User: The target is a DUF1257 domain-containing protein.

Target sequence: MSHLSILPTVFTRLDLLETALGLEGFDVIRHGVLPDFGRAPRSVDLLALRDGSRPMGWCIDDQGVIRLHGDLQRIPGLSSRLQRLSRRYALLSAIDSLQSLDLPTAEFSIGQC

Starting minibinder: PSVEELAEKVKSYMPDDDKEDFDDFMESLKELARLGAPVKLTVRVDKGGSPKAQELIKLIVELFKKFFKNN

This is the structural model for those sequences.
Amino acid sequence: MSHLSILPTVFTRLDLLETALGLEGFDVIRHGVLPDFGRAPRSVDLLALRDGSRPMGWCIDDQGVIRLHGDLQRIPGLSSRLQRLSRRYALLSAIDSLQSLDLPTAEFSIGQC
Amino acid sequence: PSVEELAEKVKSYMPDDDKEDFDDFMESLKELARLGAPVKLTVRVDKGGSPKAQELIKLIVELFKKFFKNN
Repeated sequence: MSHLSILPTVFTRLDLLETALGLEGFDVIRHGVLPDFGRAPRSVDLLALRDGSRPMGWCIDDQGVIRLHGDLQRIPGLSSRLQRLSRRYALLSAIDSLQSLDLPTAEFSIGQC
Repeated sequence: PSVEELAEKVKSYMPDDDKEDFDDFMESLKELARLGAPVKLTVRVDKGGSPKAQELIKLIVELFKKFFKNN
């Protein structure tokens, strides 16, 4: 018996989330379809796939909040995966914001140790 | 000085257009620090920067150190 759940996130940028998911080893499909057993499949903005794991769907709403959709109770280590994803996303966001600044006489870069 | 005091001083050197991007950068640094992410800052400085530009660079480095002490 499968139950699709919805989890709000602090993510607001699909482009950064897509990149972060890729770096964490997911195959990512834009405008994908998330299966919903016994119900109509659900269209999602990003579909994240990995062998041996149930798919995850990510949808951004009209307020810019990204929500996670999936059979979340059946994804082992979801909390750890979301924590690593959040760290990756935050790093990409920091890099993007830093690159947007027009700082005189210096180039700053931030990376993983 | 506090993170807030440093951040305000950094922004005082910035045009209004950059202040929003700097606030986003600050929020991302706070999140990285909260998550315990091992990050480093690399700075490449062009020779001959004004004293004002040199001070801005120092402030940004000091601010980064406040988030990632012992890095």

All structures and binding effects here are predicted, not measured.

What does isoleucine in place of the binder's Leu32 do?

Advisor: It is predicted to be very harmful. Leu32, on helix 2, rests against target Ala90 and Leu91, and the mutant has no reliable binding pose. Isoleucine branches nearer the backbone, which may fit poorly in these surroundings.

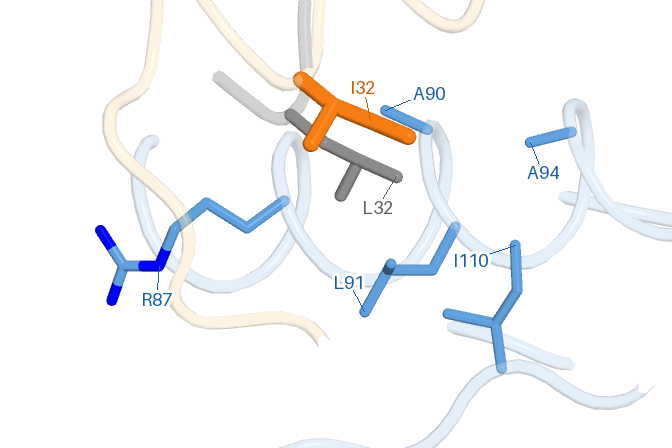
Isoleucine (orange) in place of Leu32 (gray), with target residues including Ala90 and Leu91 in blue. Here and below, any dashes link polar atoms that lie close in one sampled model; only those that persist from model to model count as bonds in the text.

User: What about leucine in place of Met14, serine in place of Asp21 and methionine in place of Leu32?

Advisor: The modelled interface deteriorates sharply, leaving no dependable placement. Originally Met14 and Asp21 both meet target Leu101, while Leu32 meets the target helix. Two patches change together, so no single mutation can be blamed.

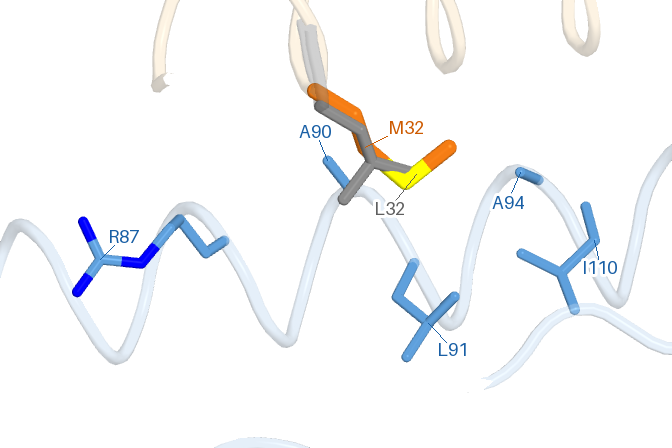
Methionine in place of Leu32, near target Ala90 and Leu91.

User: And lysine in place of Glu31, phenylalanine in place of Leu32 and alanine in place of Ile57?

Advisor: The predicted effect is strongly negative, and the pose becomes uncertain. Glu31 and Leu32 share target Ala90, which phenylalanine may crowd. Alanine probably cannot cover target Ala106 and Phe108 as Ile57 does.

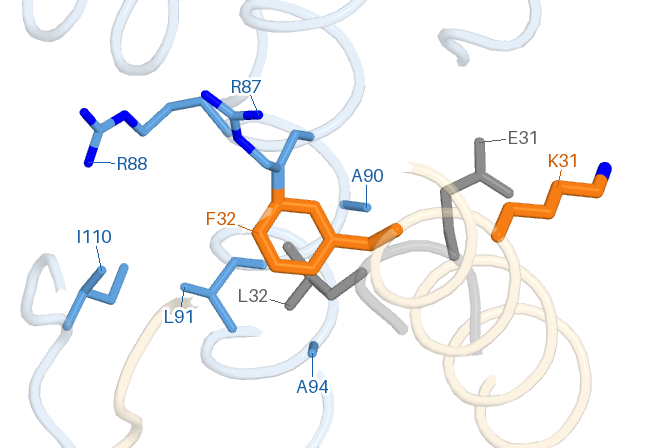
Phenylalanine in place of Leu32 and lysine in place of Glu31, near target Arg87, Ala90 and Leu91.

User: Tryptophan in place of Leu35, with isoleucine in place of Phe64?

Advisor: The modelled interaction gets much weaker, with no convincing complex. In the baseline, Leu35 lies against target Ser86 and Arg87, and Phe64 against target Ile110. Both replacements are hydrophobic, so shape may be the problem.

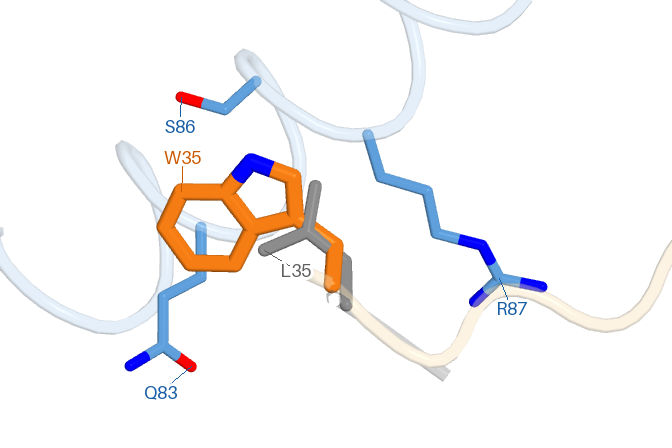
Tryptophan in place of Leu35, near target Gln83, Ser86 and Arg87.

User: Proline in place of Glu31, phenylalanine in place of Pro38 and asparagine in place of Leu41?

Advisor: This mutant is predicted to be very harmful, and it cannot be placed reliably. The original residues meet target Ala90, the Cys113 backbone and Phe108, respectively. Proline may distort helix 2, and polar asparagine seems a poor partner for an aromatic ring.

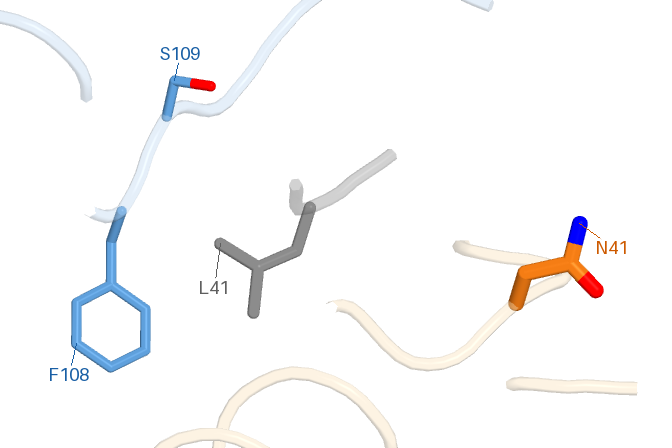
Asparagine in place of Leu41, laid onto the baseline's pose beside target Phe108 and Ser109.

User: How does proline in place of Asp21 fare?

Advisor: The modelled interface improves, making this the baseline. Like aspartate, proline touches target Ser100 and Leu101, so the contacts give no clear reason. An uncharged ring may suit that leucine better than a carboxylate does.

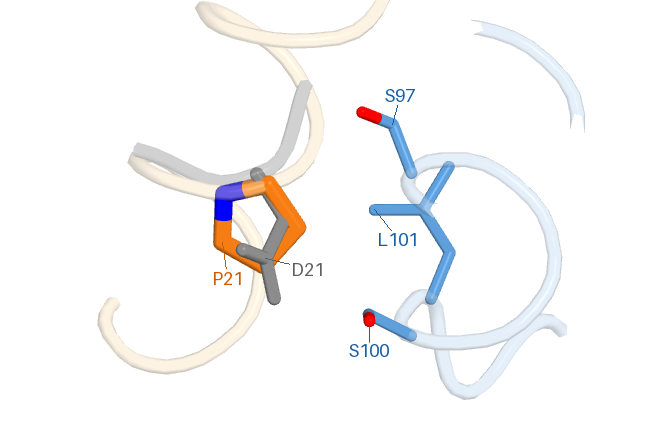
Proline in place of Asp21, near target Ser100 and Leu101.

User: Valine in place of Ala37, with lysine in place of Asp46?

Advisor: The predicted effect is positive, and both loop mutations join the baseline. Val37 keeps target Arg87 and adds Gln112. Lys46 retains the backbone hydrogen bond to target Thr105, bonds to the Leu103 backbone and reaches Ala106 and Glu107, although binder Phe22 leaves target Leu101. A positive charge plausibly suits Glu107, but neither mutation is tested alone.

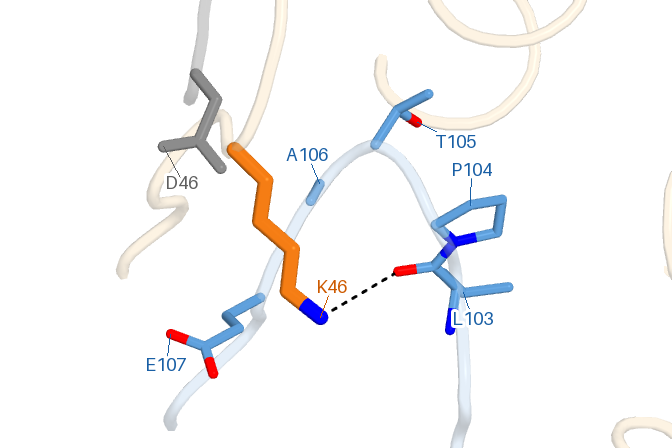
Lysine in place of Asp46, beside target Leu103 through Glu107.

User: What does isoleucine in place of Leu32 do on this baseline?

Advisor: The modelled interaction gets weaker, so leucine stays. Isoleucine holds target Ala90 but loses Leu91, and that missing hydrophobic contact may explain the cost.

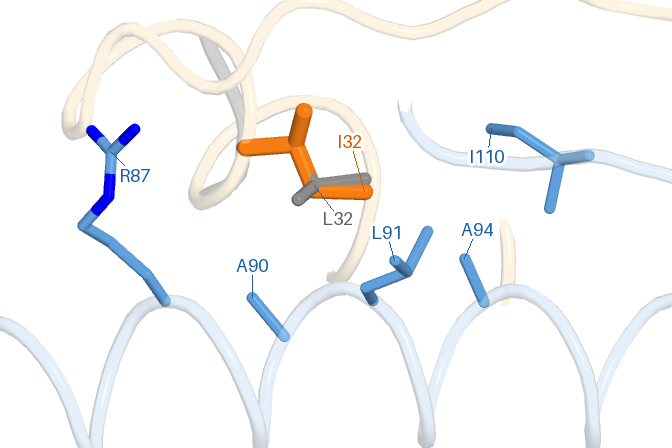
Isoleucine in place of Leu32, near target Ala90 and Leu91.

User: Alanine in place of both Val39 and Val43?

Advisor: The modelled interface deteriorates badly. On the binder's strand, Val39 sits against target Ile110 and Gly111, which alanine only grazes. Ala43 still reaches target Phe108, suggesting that position 39 is the greater loss.

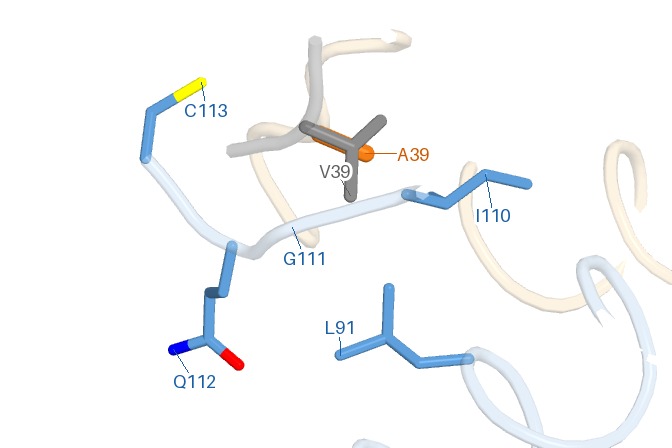
Alanine in place of Val39, near target Leu91, Ile110 and Gly111.

User: Histidine in place of Ser28, isoleucine in place of Leu32 and valine in place of Ile57?

Advisor: Together they are predicted to be harmless but no real help, so the baseline stands. His28 stays against target Ser93 and Ala94 without serine's hydrogen bonds, and Ile32 keeps target Ala90 and Leu91. Val57 loses target Phe108 and only brushes Ala106. Gains elsewhere, including binder Phe22 against target Leu101, may compensate.

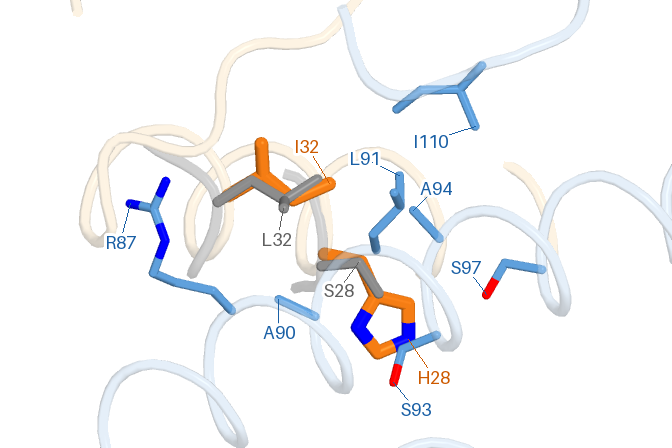
Histidine in place of Ser28 and isoleucine in place of Leu32, near target Ala90, Leu91, Ser93 and Ala94.

User: And alanine in place of Val39 alone?

Advisor: Its predicted effect is strongly negative. Close contact with target Ile110 and Gly111 again fades, this time with binder Val43 intact. Valine's methyl groups apparently fill space that alanine leaves open.

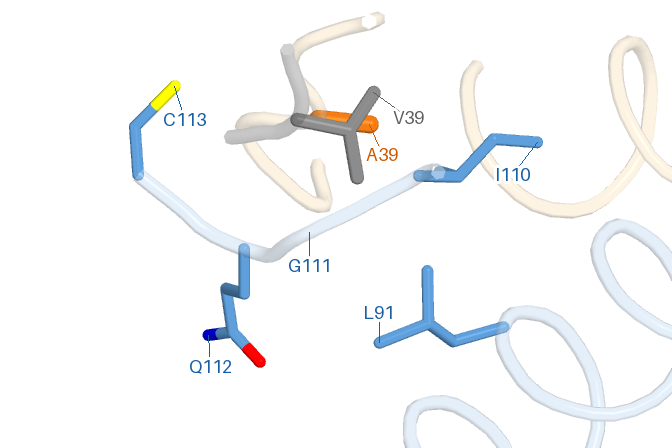
Alanine in place of Val39, near target Ile110, Gly111 and Cys113.

User: Lysine in place of Gln54?

Advisor: The modelled interaction is essentially unchanged, and the mutation is not kept. Neither side chain at this helix 3 position touches the target consistently, which probably explains the indifference.

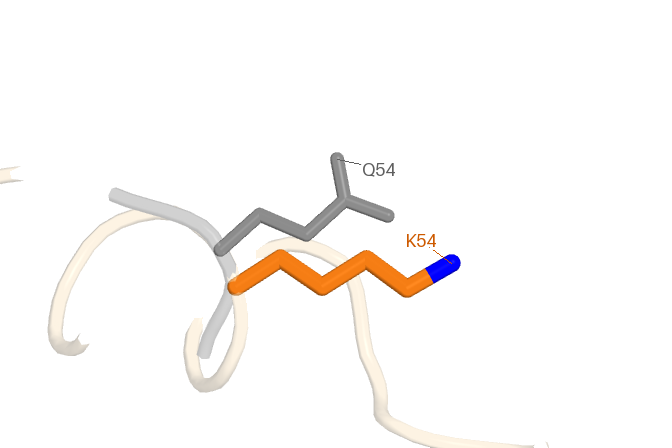
Lysine in place of Gln54, with no target residue close enough to draw.

User: Asparagine in place of Asp24, isoleucine in place of Leu32 and lysine in place of Pro38?

Advisor: The combination is predicted to be helpful and becomes the baseline. Lys38 keeps the backbone hydrogen bond to target Cys113 and now also rests against that residue. Ile32 holds target Ala90 and Leu91, while Asn24, like aspartate, only skims target Ser97. Elsewhere, binder Met14, Asp18 and Ile57 gain contact with target Leu101, Asp102 and Leu103, respectively. Since isoleucine alone is unfavorable, its companions probably supply the benefit or help it fit.

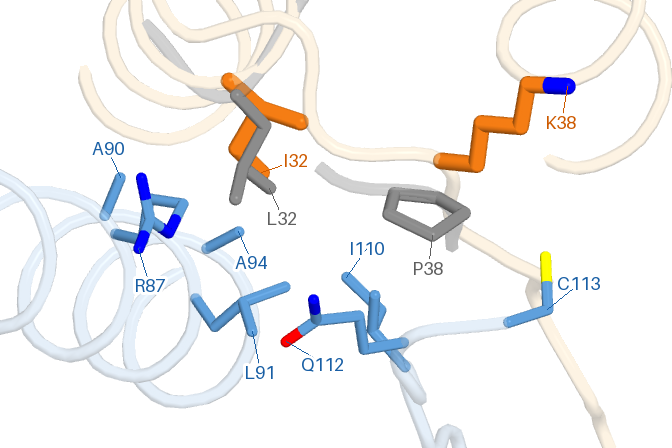
Isoleucine in place of Leu32 and lysine in place of Pro38, near target Ala90, Leu91 and Cys113.

User: Glutamate in place of Asp18, leucine in place of Val37 and histidine in place of Lys47?

Advisor: The modelled interaction gets far weaker. Glu18 keeps aspartate's contacts with target Leu101 and Asp102, but its longer side chain brings negative charge close to Asp102. Leu37 still meets target Arg87 and Gln112, and position 47 remains marginal to target Thr105. Repulsion is a plausible cause, though not an isolated one.

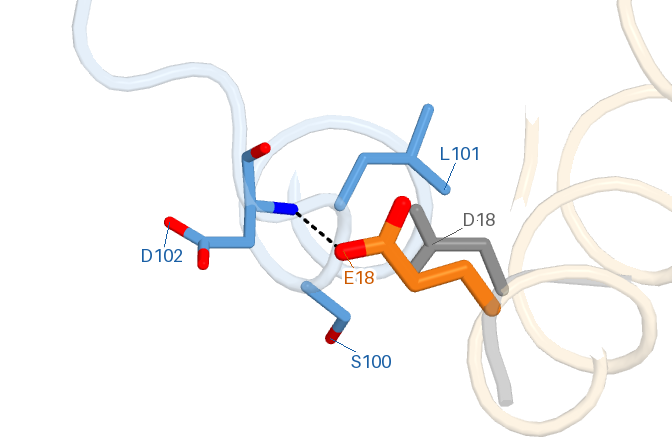
Glutamate in place of Asp18, near target Leu101 and Asp102.

User: Valine in place of Leu6, with alanine in place of Val39?

Advisor: The pair is predicted to be harmful. Position 6, on helix 1, has no lasting target contact either way. Alanine again loosens the contact with target Ile110, matching the other mutants that shorten Val39.

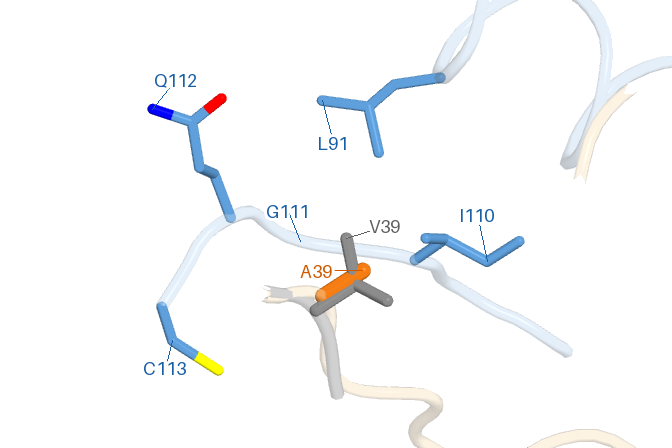
Alanine in place of Val39, near target Leu91 and Ile110.

User: Phenylalanine in place of both Val37 and Leu56?

Advisor: The modelled interface deteriorates. Phe37 keeps target Arg87 and Gln112, and Phe56 adds target Thr105 to Leu103. However, binder Met14, Asp18 and Ile32 lose their packing against target Leu101, Asp102 and Leu91, respectively. The larger rings may shift the binder.

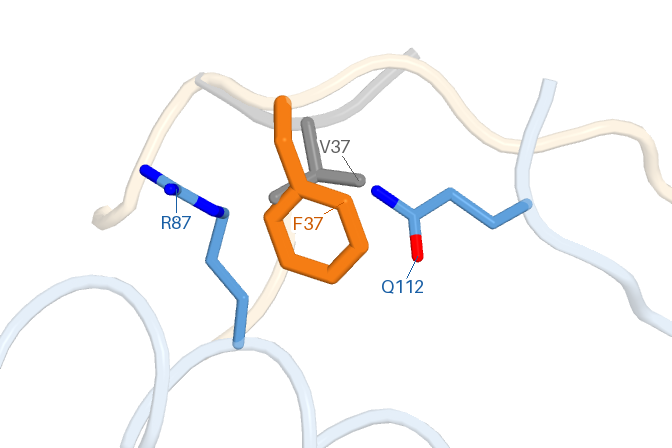
Phenylalanine in place of Val37, near target Arg87 and Gln112.

User: Which design is best overall?

Advisor: It is the baseline carrying Pro21, Asn24, Ile32, Val37, Lys38 and Lys46. Its modelled interaction is much stronger than the starting design's, and its interface is predicted with confidence.

Final sequence: PSVEELAEKVKSYMPDDDKEPFDNFMESLKEIARLGVKVKLTVRVKKGGSPKAQELIKLIVELFKKFFKNN

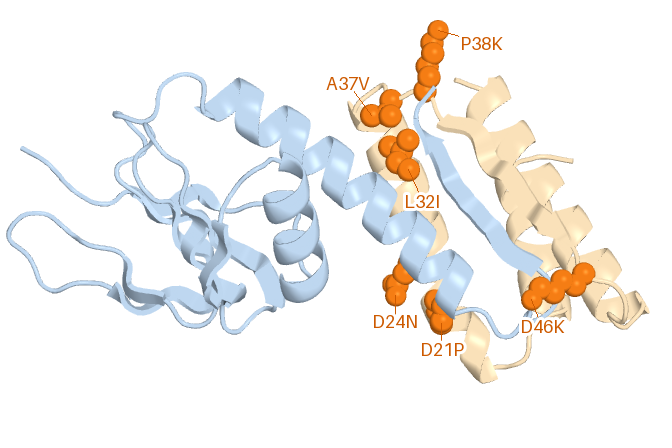
The final complex, with the target pale blue, the binder pale orange and the changed side chains as orange spheres.

User: What does this target want from a binder?

Advisor: The predictions favor a strand paired with the target's own, with backbone hydrogen bonds from binder positions 38, 40, 42, 44 and 46 to target Cys113, Gly111, Ser109, Glu107 and Thr105. Hydrophobic side chains support it: Val39, the clearest requirement, against target Ile110; Leu41, Val43 and Ile60 around target Phe108; and Leu56 and Ile57 against target Leu103. Val37, Lys38 and Lys46 are favored in combinations, with Lys46 forming a salt bridge to target Glu107.

Binder Phe25, Ile32 and Leu35 cover the target helix, and Ser28 hydrogen bonds to target Ser93. Position 32 takes leucine or, depending on the other mutations, isoleucine that still reaches target Leu91. At position 21, proline is preferred to aspartate.

The predictions disfavor shrinking Val39. Less certainly, since these come only in combinations, they disfavor residues bulkier than valine at 37, a polar residue at 41 and a longer acidic side chain at 18, beside target Asp102.